The target was the bacterial Fe2OG dioxygenase domain-containing protein.

Target sequence: MRKEFLTERDDLFVIHDFFSPDECDYYITMTESAGYGDAPITTTGGPVMRKDIRNNDRVMIDDAGIARSVWERLRPFVPDRVQFWQPVGLNERWRFYRYDPGQQFDWHFDGAYERSPAERSAFTLMIYLNGGVSGGATEFNLRSHGGTRGDDPIVRVQPEAGKVLVFPHRLYHRGAPVADGRKYVMRSDIMCRWLGGDE

Starting minibinder sequence: GVDPEDVDFILMVDRDTGEVVDEAAPNAGEELYREVRKAIYSADSNREKVRAAFDVLFSRGYRLIEAVEGTESQDEPRLFVNYLFKR

Predicted starting complex, target first:
Amino acid sequence: MRKEFLTERDDLFVIHDFFSPDECDYYITMTESAGYGDAPITTTGGPVMRKDIRNNDRVMIDDAGIARSVWERLRPFVPDRVQFWQPVGLNERWRFYRYDPGQQFDWHFDGAYERSPAERSAFTLMIYLNGGVSGGATEFNLRSHGGTRGDDPIVRVQPEAGKVLVFPHRLYHRGAPVADGRKYVMRSDIMCRWLGGDE
Amino acid sequence: GVDPEDVDFILMVDRDTGEVVDEAAPNAGEELYREVRKAIYSADSNREKVRAAFDVLFSRGYRLIEAVEGTESQDEPRLFVNYLFKR
């Protein structure tokens, strides 16, 4: 396992060879057996499909055992503290995404999961389960706080089997359209404890 | 885009419900962040939380430089506004 920073930021990095090829194949097979499907959005009028934002397919699995096992392997690469927040574990809700040609997850920020005022997620954890696709990079616009200008510099992370990507929820990013092949990725969140005293 | 060095504080608000969904002080220091967070968690409603956060920031000499709409996703995509502040 080898950590690599993508820019001068210390909170945007990858870890190569985090999963073995066998671990990647296991998660692909398991989620294909569970069955990928559309994921609606929630609105004030109820669930609505927003394929203009995300048109990939998803499996959601709540598994605290996987979260604990992955966290114990991941934690040596994660800083002990970021400002007032201490990373302490992973969200047990795993989201597995499958992208066919033409599918994407358009420009967005990731949402935080708040367990309590003293514990919420702050970083996205992604694990690419395969490579060898054309297109399908995870792309970051580090200068955007919403919206994208044509001259903004873009940082690109190509899928690679067993590669971890860690980044703050607040970075504006997308899963770029897949041009050829089928992309598989799994996602959780790094949960953080508040160290700043009473709320 | 706005250069990260030009933004001192960010307040992210759900466009439809008015809920404060995140706050950050990338260039403003720990004490401002703690003060704004305390104001948010001391208020009762979504509207009061946003107003309390704005009141702290304005009283400290920060100005709103931009309001940027976008998409936020945790479980499902939702629309949000990032309010960007600079001193």

All structures and outcomes described here were computed, not measured in an experiment.

The first variant carried V7K, E30I and E76W. The binder's Val7, Glu30 and Glu76 had rested against the target's His145, Phe84 and Ile41, respectively. The combination was predicted to lower affinity and was dropped. It could not be placed reliably on the target, so the contacts offered no explanation.

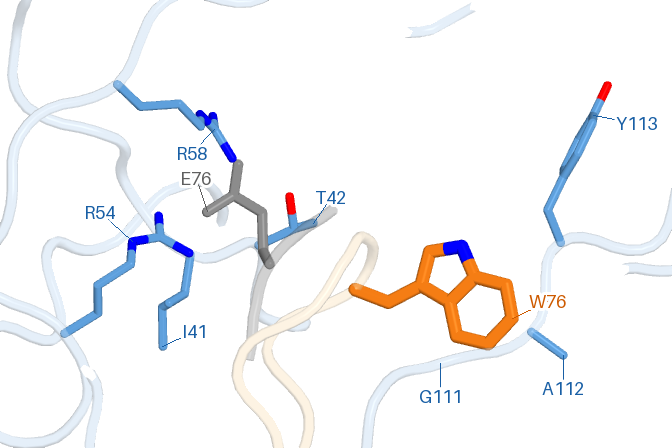
E76W overlaid on the earlier pose near target Ile41, Thr42 and Arg58, with the old side chain gray, the new one orange and target residues blue. Throughout, dashed lines are the polar contacts of just the one model drawn; the text goes by what most predictions agree on, which may be fewer bonds.

D75I replaced a loop aspartate that formed a salt bridge with target Arg95, and N82F an asparagine that hydrogen-bonded to the backbone of target His145. The modelled grip was far looser than before, and the starting design stayed. No trustworthy pose emerged, though neither hydrophobic side chain could have made those polar bonds.

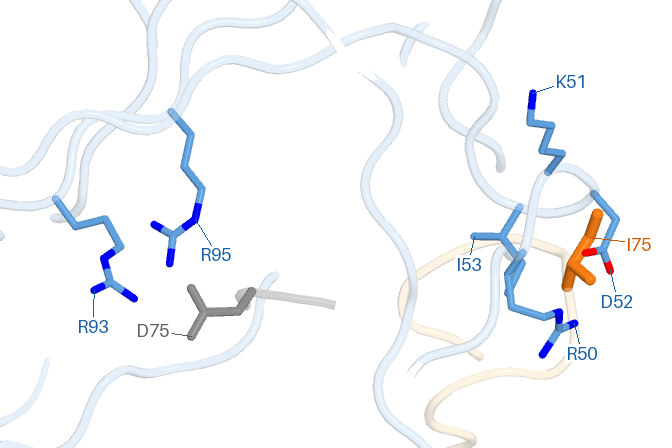
D75I overlaid on the earlier pose, with target Arg50, Arg93 and Arg95.

Next came A24S, Y33F and S73V. Ala24 had touched target Arg170, and Tyr33 had hydrogen-bonded to target Trp85 and Arg120. Ser73, in the binder's third strand, lay against target Phe105 and paired with the backbone of Phe109 and Gly111. According to the prediction, this variant bound far better, and it became the best design so far. Val73 kept the pairing and also reached target His108, Phe33 gave up its hydrogen bonds but met target Phe84, and Ser24 had no lasting partner. Valine suits both a strand and aromatic neighbors, a plausible source of the gain, although it was never tested alone.

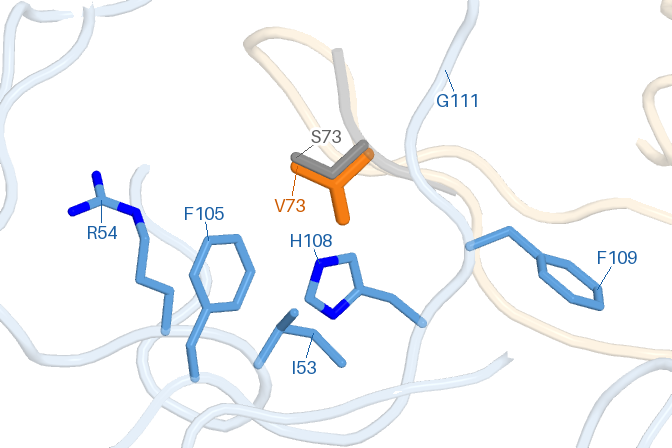
S73V with target Phe105, His108, Phe109 and Gly111.

On that background, E30W changed the helix residue beside target Phe84, and V73E the valine against target Phe105 and His108. The computed outcome was a less stable complex, and neither was kept. Trp30 spread over target Phe84, Trp194 and Gly196, while Glu73 formed salt bridges with target Arg54 and Arg58 but left His108. Partly burying a carboxylate may have cost more than the bridges repaid.

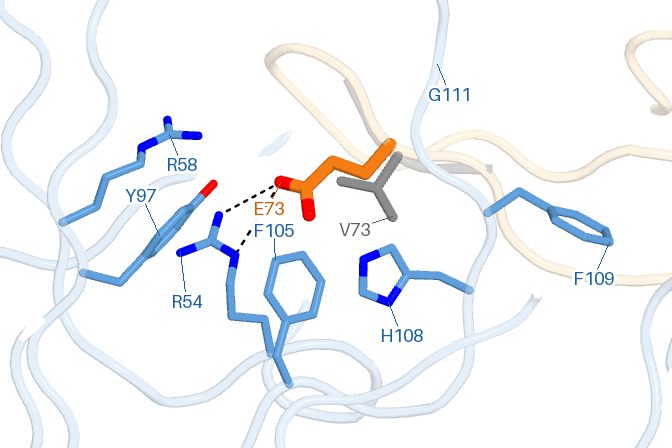
V73E with target Arg54, Arg58, Phe105 and His108.

M12L and T71N altered two strand residues: Met12 touched target Phe109 and Arg170, and Thr71 leaned on target Ile53. With this pair included, the binder was expected to fall far short of the best design so far. Leu12 lost Phe109 and only grazed Arg170, and Asn71 kept its backbone pairing but lost Ile53. Thinner nonpolar packing around the paired strand was the likely cause.

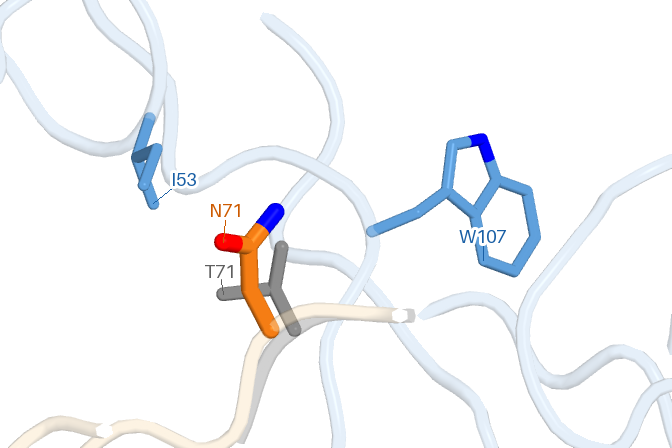
T71N with target Ile53 and Trp107.

I10S shortened a side chain that just brushed target His145, and F80P removed a fourth-strand ring lying on target Phe109 and Gly146. Taking on both brought a large predicted loss of binding, so they were discarded. The pose was uncertain, but proline lacks both the aromatic surface and a backbone NH, and may have disrupted the binder's sheet.

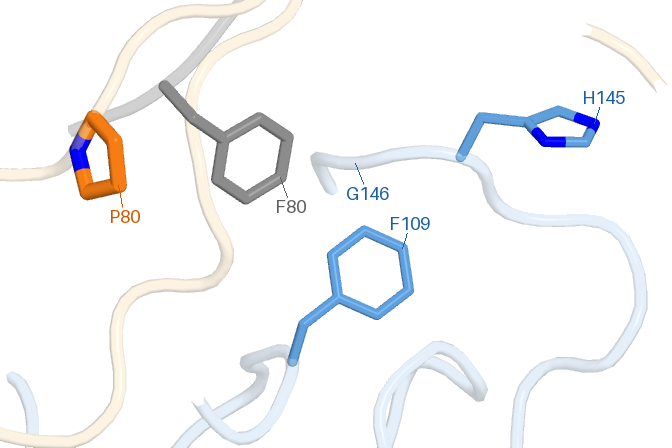
F80P overlaid on the earlier pose, with target Phe109, His145 and Gly146.

E72M and E76L replaced two acids. Glu72 had formed a salt bridge with target Arg170, and Glu76 a hydrogen bond with target Thr42. The prediction classed this variant as affinity-lowering, and it was set aside. Met72 touched only target Gly111, while Leu76 settled against target Ile41 and Thr42. That packing apparently did not make up for the lost polar bonds.

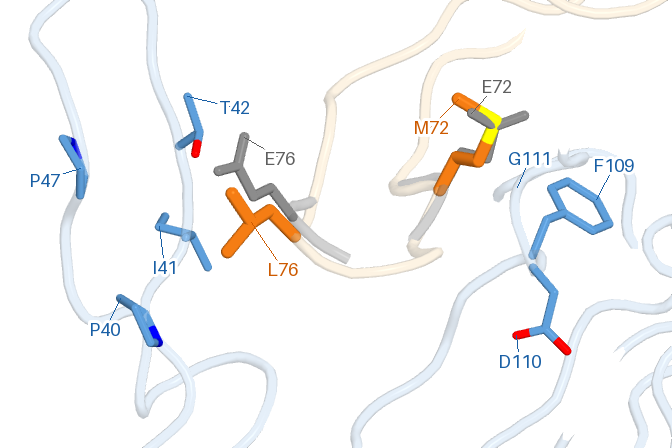
E72M and E76L with target Ile41, Thr42, Phe109 and Gly111.

E30F and F33Y lay about a helical turn apart, where Glu30 touched target Phe84 and Phe33 touched both Phe84 and Trp194. The modelled grip was tighter than before, making this the best design so far. Phe30 covered target Phe84, Trp194 and Gly196, and the restored Tyr33 recovered its hydrogen bonds to target Trp85 and Arg120. A ring probably suited this aromatic patch better than a carboxylate, and the hydroxyl may have helped too. The earlier Y33F could therefore have been a passenger.

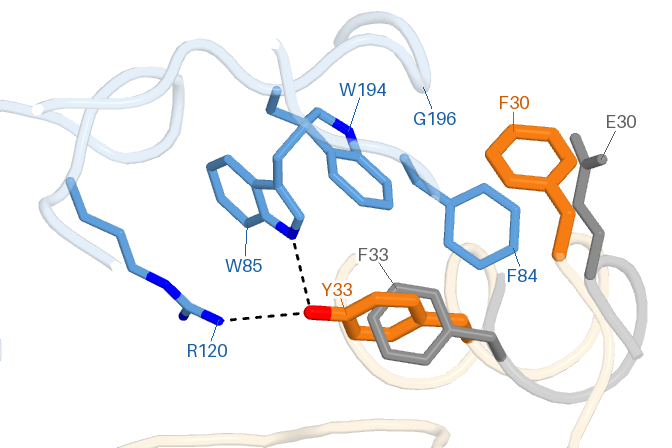
F33Y and E30F with target Phe84, Trp85, Arg120 and Trp194.

M12Y changed the methionine on target Phe109 and Arg170, and R34L a helix arginine that only skimmed target Trp194 and Gly196. The variant was predicted to bind far worse than the best design so far. Tyr12 lost Phe109. Leu34 gained packing on target Phe84 and Trp194, but the binder's Tyr33 came off Phe84 and its Phe30 off Gly196. Either the missing methionine or crowding along the helix could have been responsible.

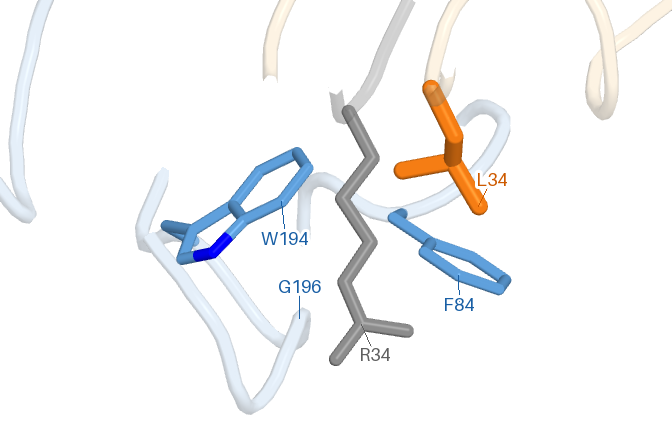
R34L with target Phe84, Trp194 and Gly196.

R34Y replaced the same lightly engaged arginine, while T71S took the methyl from the threonine on target Ile53. In the calculation, the pair strongly destabilized the complex and was rejected. Tyr34 still made little contact. Ser71 lost Ile53, and the backbone of the binder's following loop lost hydrogen bonds to target Arg95 and Arg58. As with Asn71, this suggested that threonine's packing helped seat the strand.

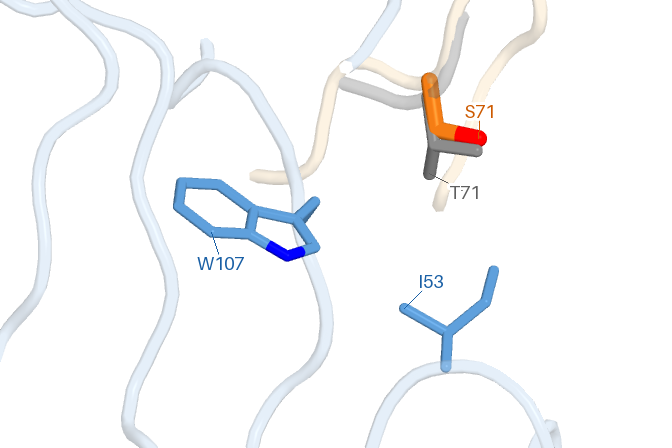
T71S with target Ile53 and Trp107.

D3E, R37H and F80W were tried together. Asp3 had paired with target Arg143, Arg37 had lain along target Trp85 and Trp194 while bonding to the Pro117 backbone, and Phe80 had covered target Phe109 and Gly146. A binder carrying all three was expected to underperform the best design so far by a wide margin. Without a dependable pose, it was only a guess that histidine was too short or tryptophan too bulky.

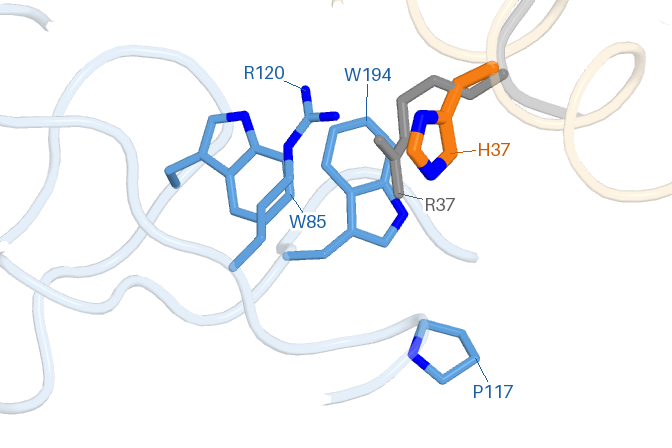
R37H with target Trp85, Pro117, Arg120 and Trp194.

Another variant combined E23P, F30Q and E35R. Glu23 had held target Arg120 through both side chain and backbone, Phe30 had covered the aromatic patch, and Glu35 had no regular target partner. Adopting them meant a predicted loss of binding, so none was kept. Pro23 lost Arg120, its backbone bonding to target Arg170 instead. Gln30 hydrogen-bonded to target Gln83 but left Trp194 and Gly196, and Arg35 remained unengaged. The new bonds were probably a poor trade for a salt bridge and hydrophobic cover.

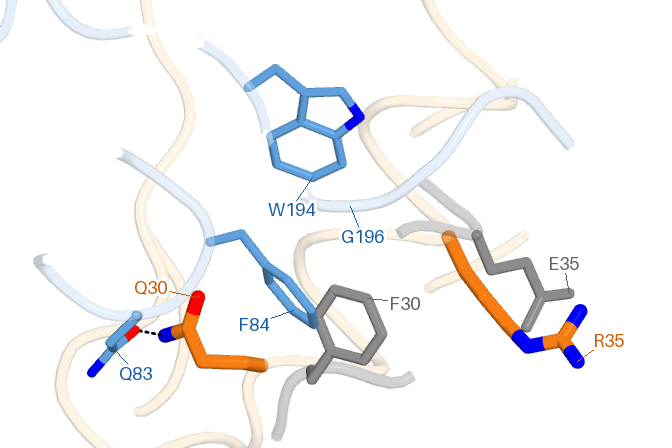
F30Q and E35R with target Gln83, Phe84, Trp194 and Gly196.

M12E, T71E and E72Y all fell near target Phe109, which Met12 touched. Thr71 sat on target Ile53, and Glu72 bridged to target Arg170. The variant was computed to lower affinity sharply and was dropped. Glu12 had no persistent contact, Glu71 kept Ile53 and added a salt bridge to target Arg50, and Tyr72 exchanged its bridge for packing on Phe109. Putting two acids into a fairly nonpolar region may have been the problem.

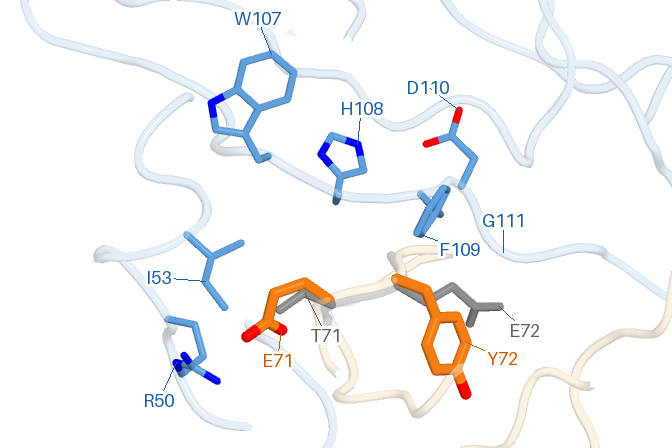
T71E and E72Y with target Arg50, Ile53 and Phe109.

G1R was then paired with E72Y. The terminal Gly1 had scarcely reached target Arg149, while Glu72 touched target Gly111 and Arg170. The predicted grip tightened, and this became the best design so far. Arg1 formed a salt bridge with target Asp152 and lay against Arg149 despite their like charges. Tyr72 again met target Phe109, and the binder's Ser24 now touched Arg170. Either mutation might have supplied the gain, but the previous variant's loss now seemed more likely due to M12E or T71E.

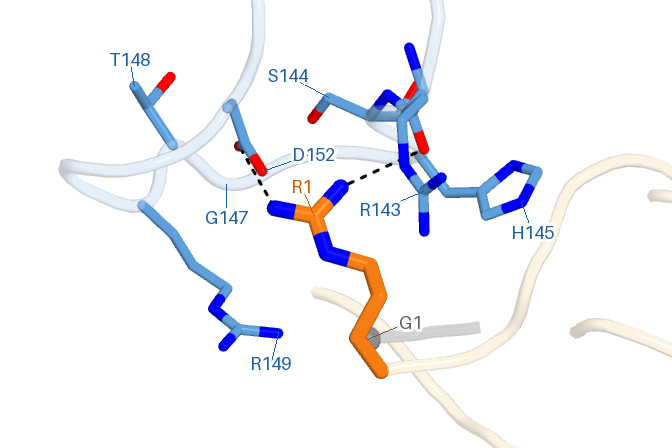
G1R with target Arg143, Arg149 and Asp152.

P4M replaced a proline resting on target Arg143, and F30L the ring on target Phe84, Trp194 and Gly196. According to the prediction, the variant bound about as well as the best design so far, which was retained. Met4 shifted to target His145, and Leu30 kept the same partners as phenylalanine. Hydrophobic bulk, even without a ring, may have been enough at that position.

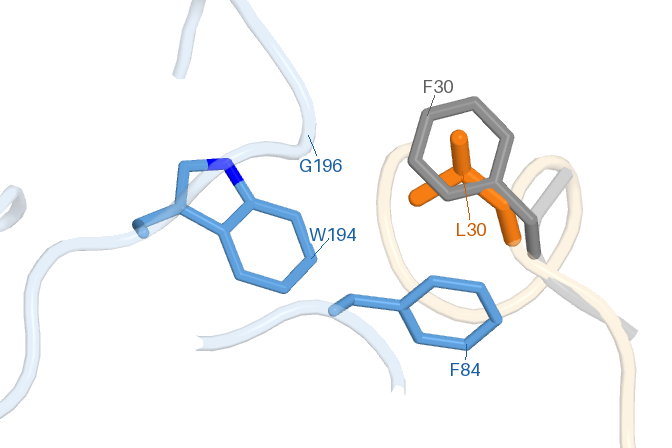
F30L with target Phe84, Trp194 and Gly196.

The best design overall carried G1R, A24S, E30F, E72Y and S73V. It had a confidently modelled interface and was predicted to bind far better than the start.

Final sequence: RVDPEDVDFILMVDRDTGEVVDESAPNAGFELYREVRKAIYSADSNREKVRAAFDVLFSRGYRLIEAVEGTYVQDEPRLFVNYLFKR

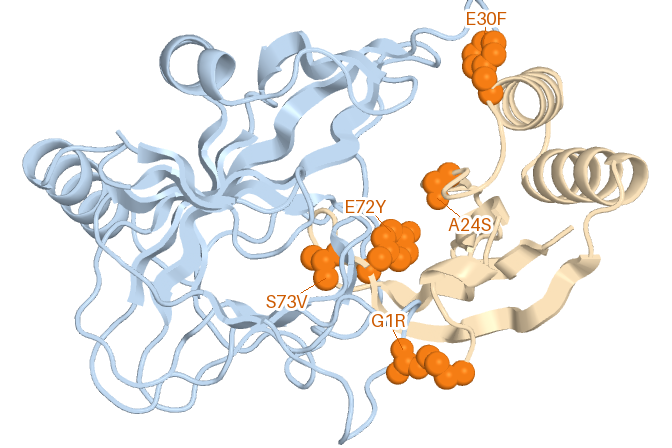
The final complex, with the target pale blue, the binder pale orange and side chains that differ from the start as orange spheres.

Because mutations always came in groups, preferences at single positions remained inferences. The predictions favored a binder strand paired with the backbone of target Phe109 and Gly111, with the β-branched Thr71 and Val73 facing target Ile53 and Phe105. The binder's Met12, Tyr72 and Phe80 surrounded target Phe109. On the helix, the predictions favored phenylalanine or leucine at position 30, with Tyr33 and Arg37, against target Phe84, Trp85 and Trp194. The best design also kept acids at binder positions 3, 22, 23, 75 and 76 opposite target arginines, and placed Arg1 by target Asp152. The changes to avoid, on these predictions, were acids at binder positions 12, 71 or 73, replacement of Met12, Thr71 or Phe80, proline in the strands, and hydrophobic substitutes for the loop acids at 75 and 76.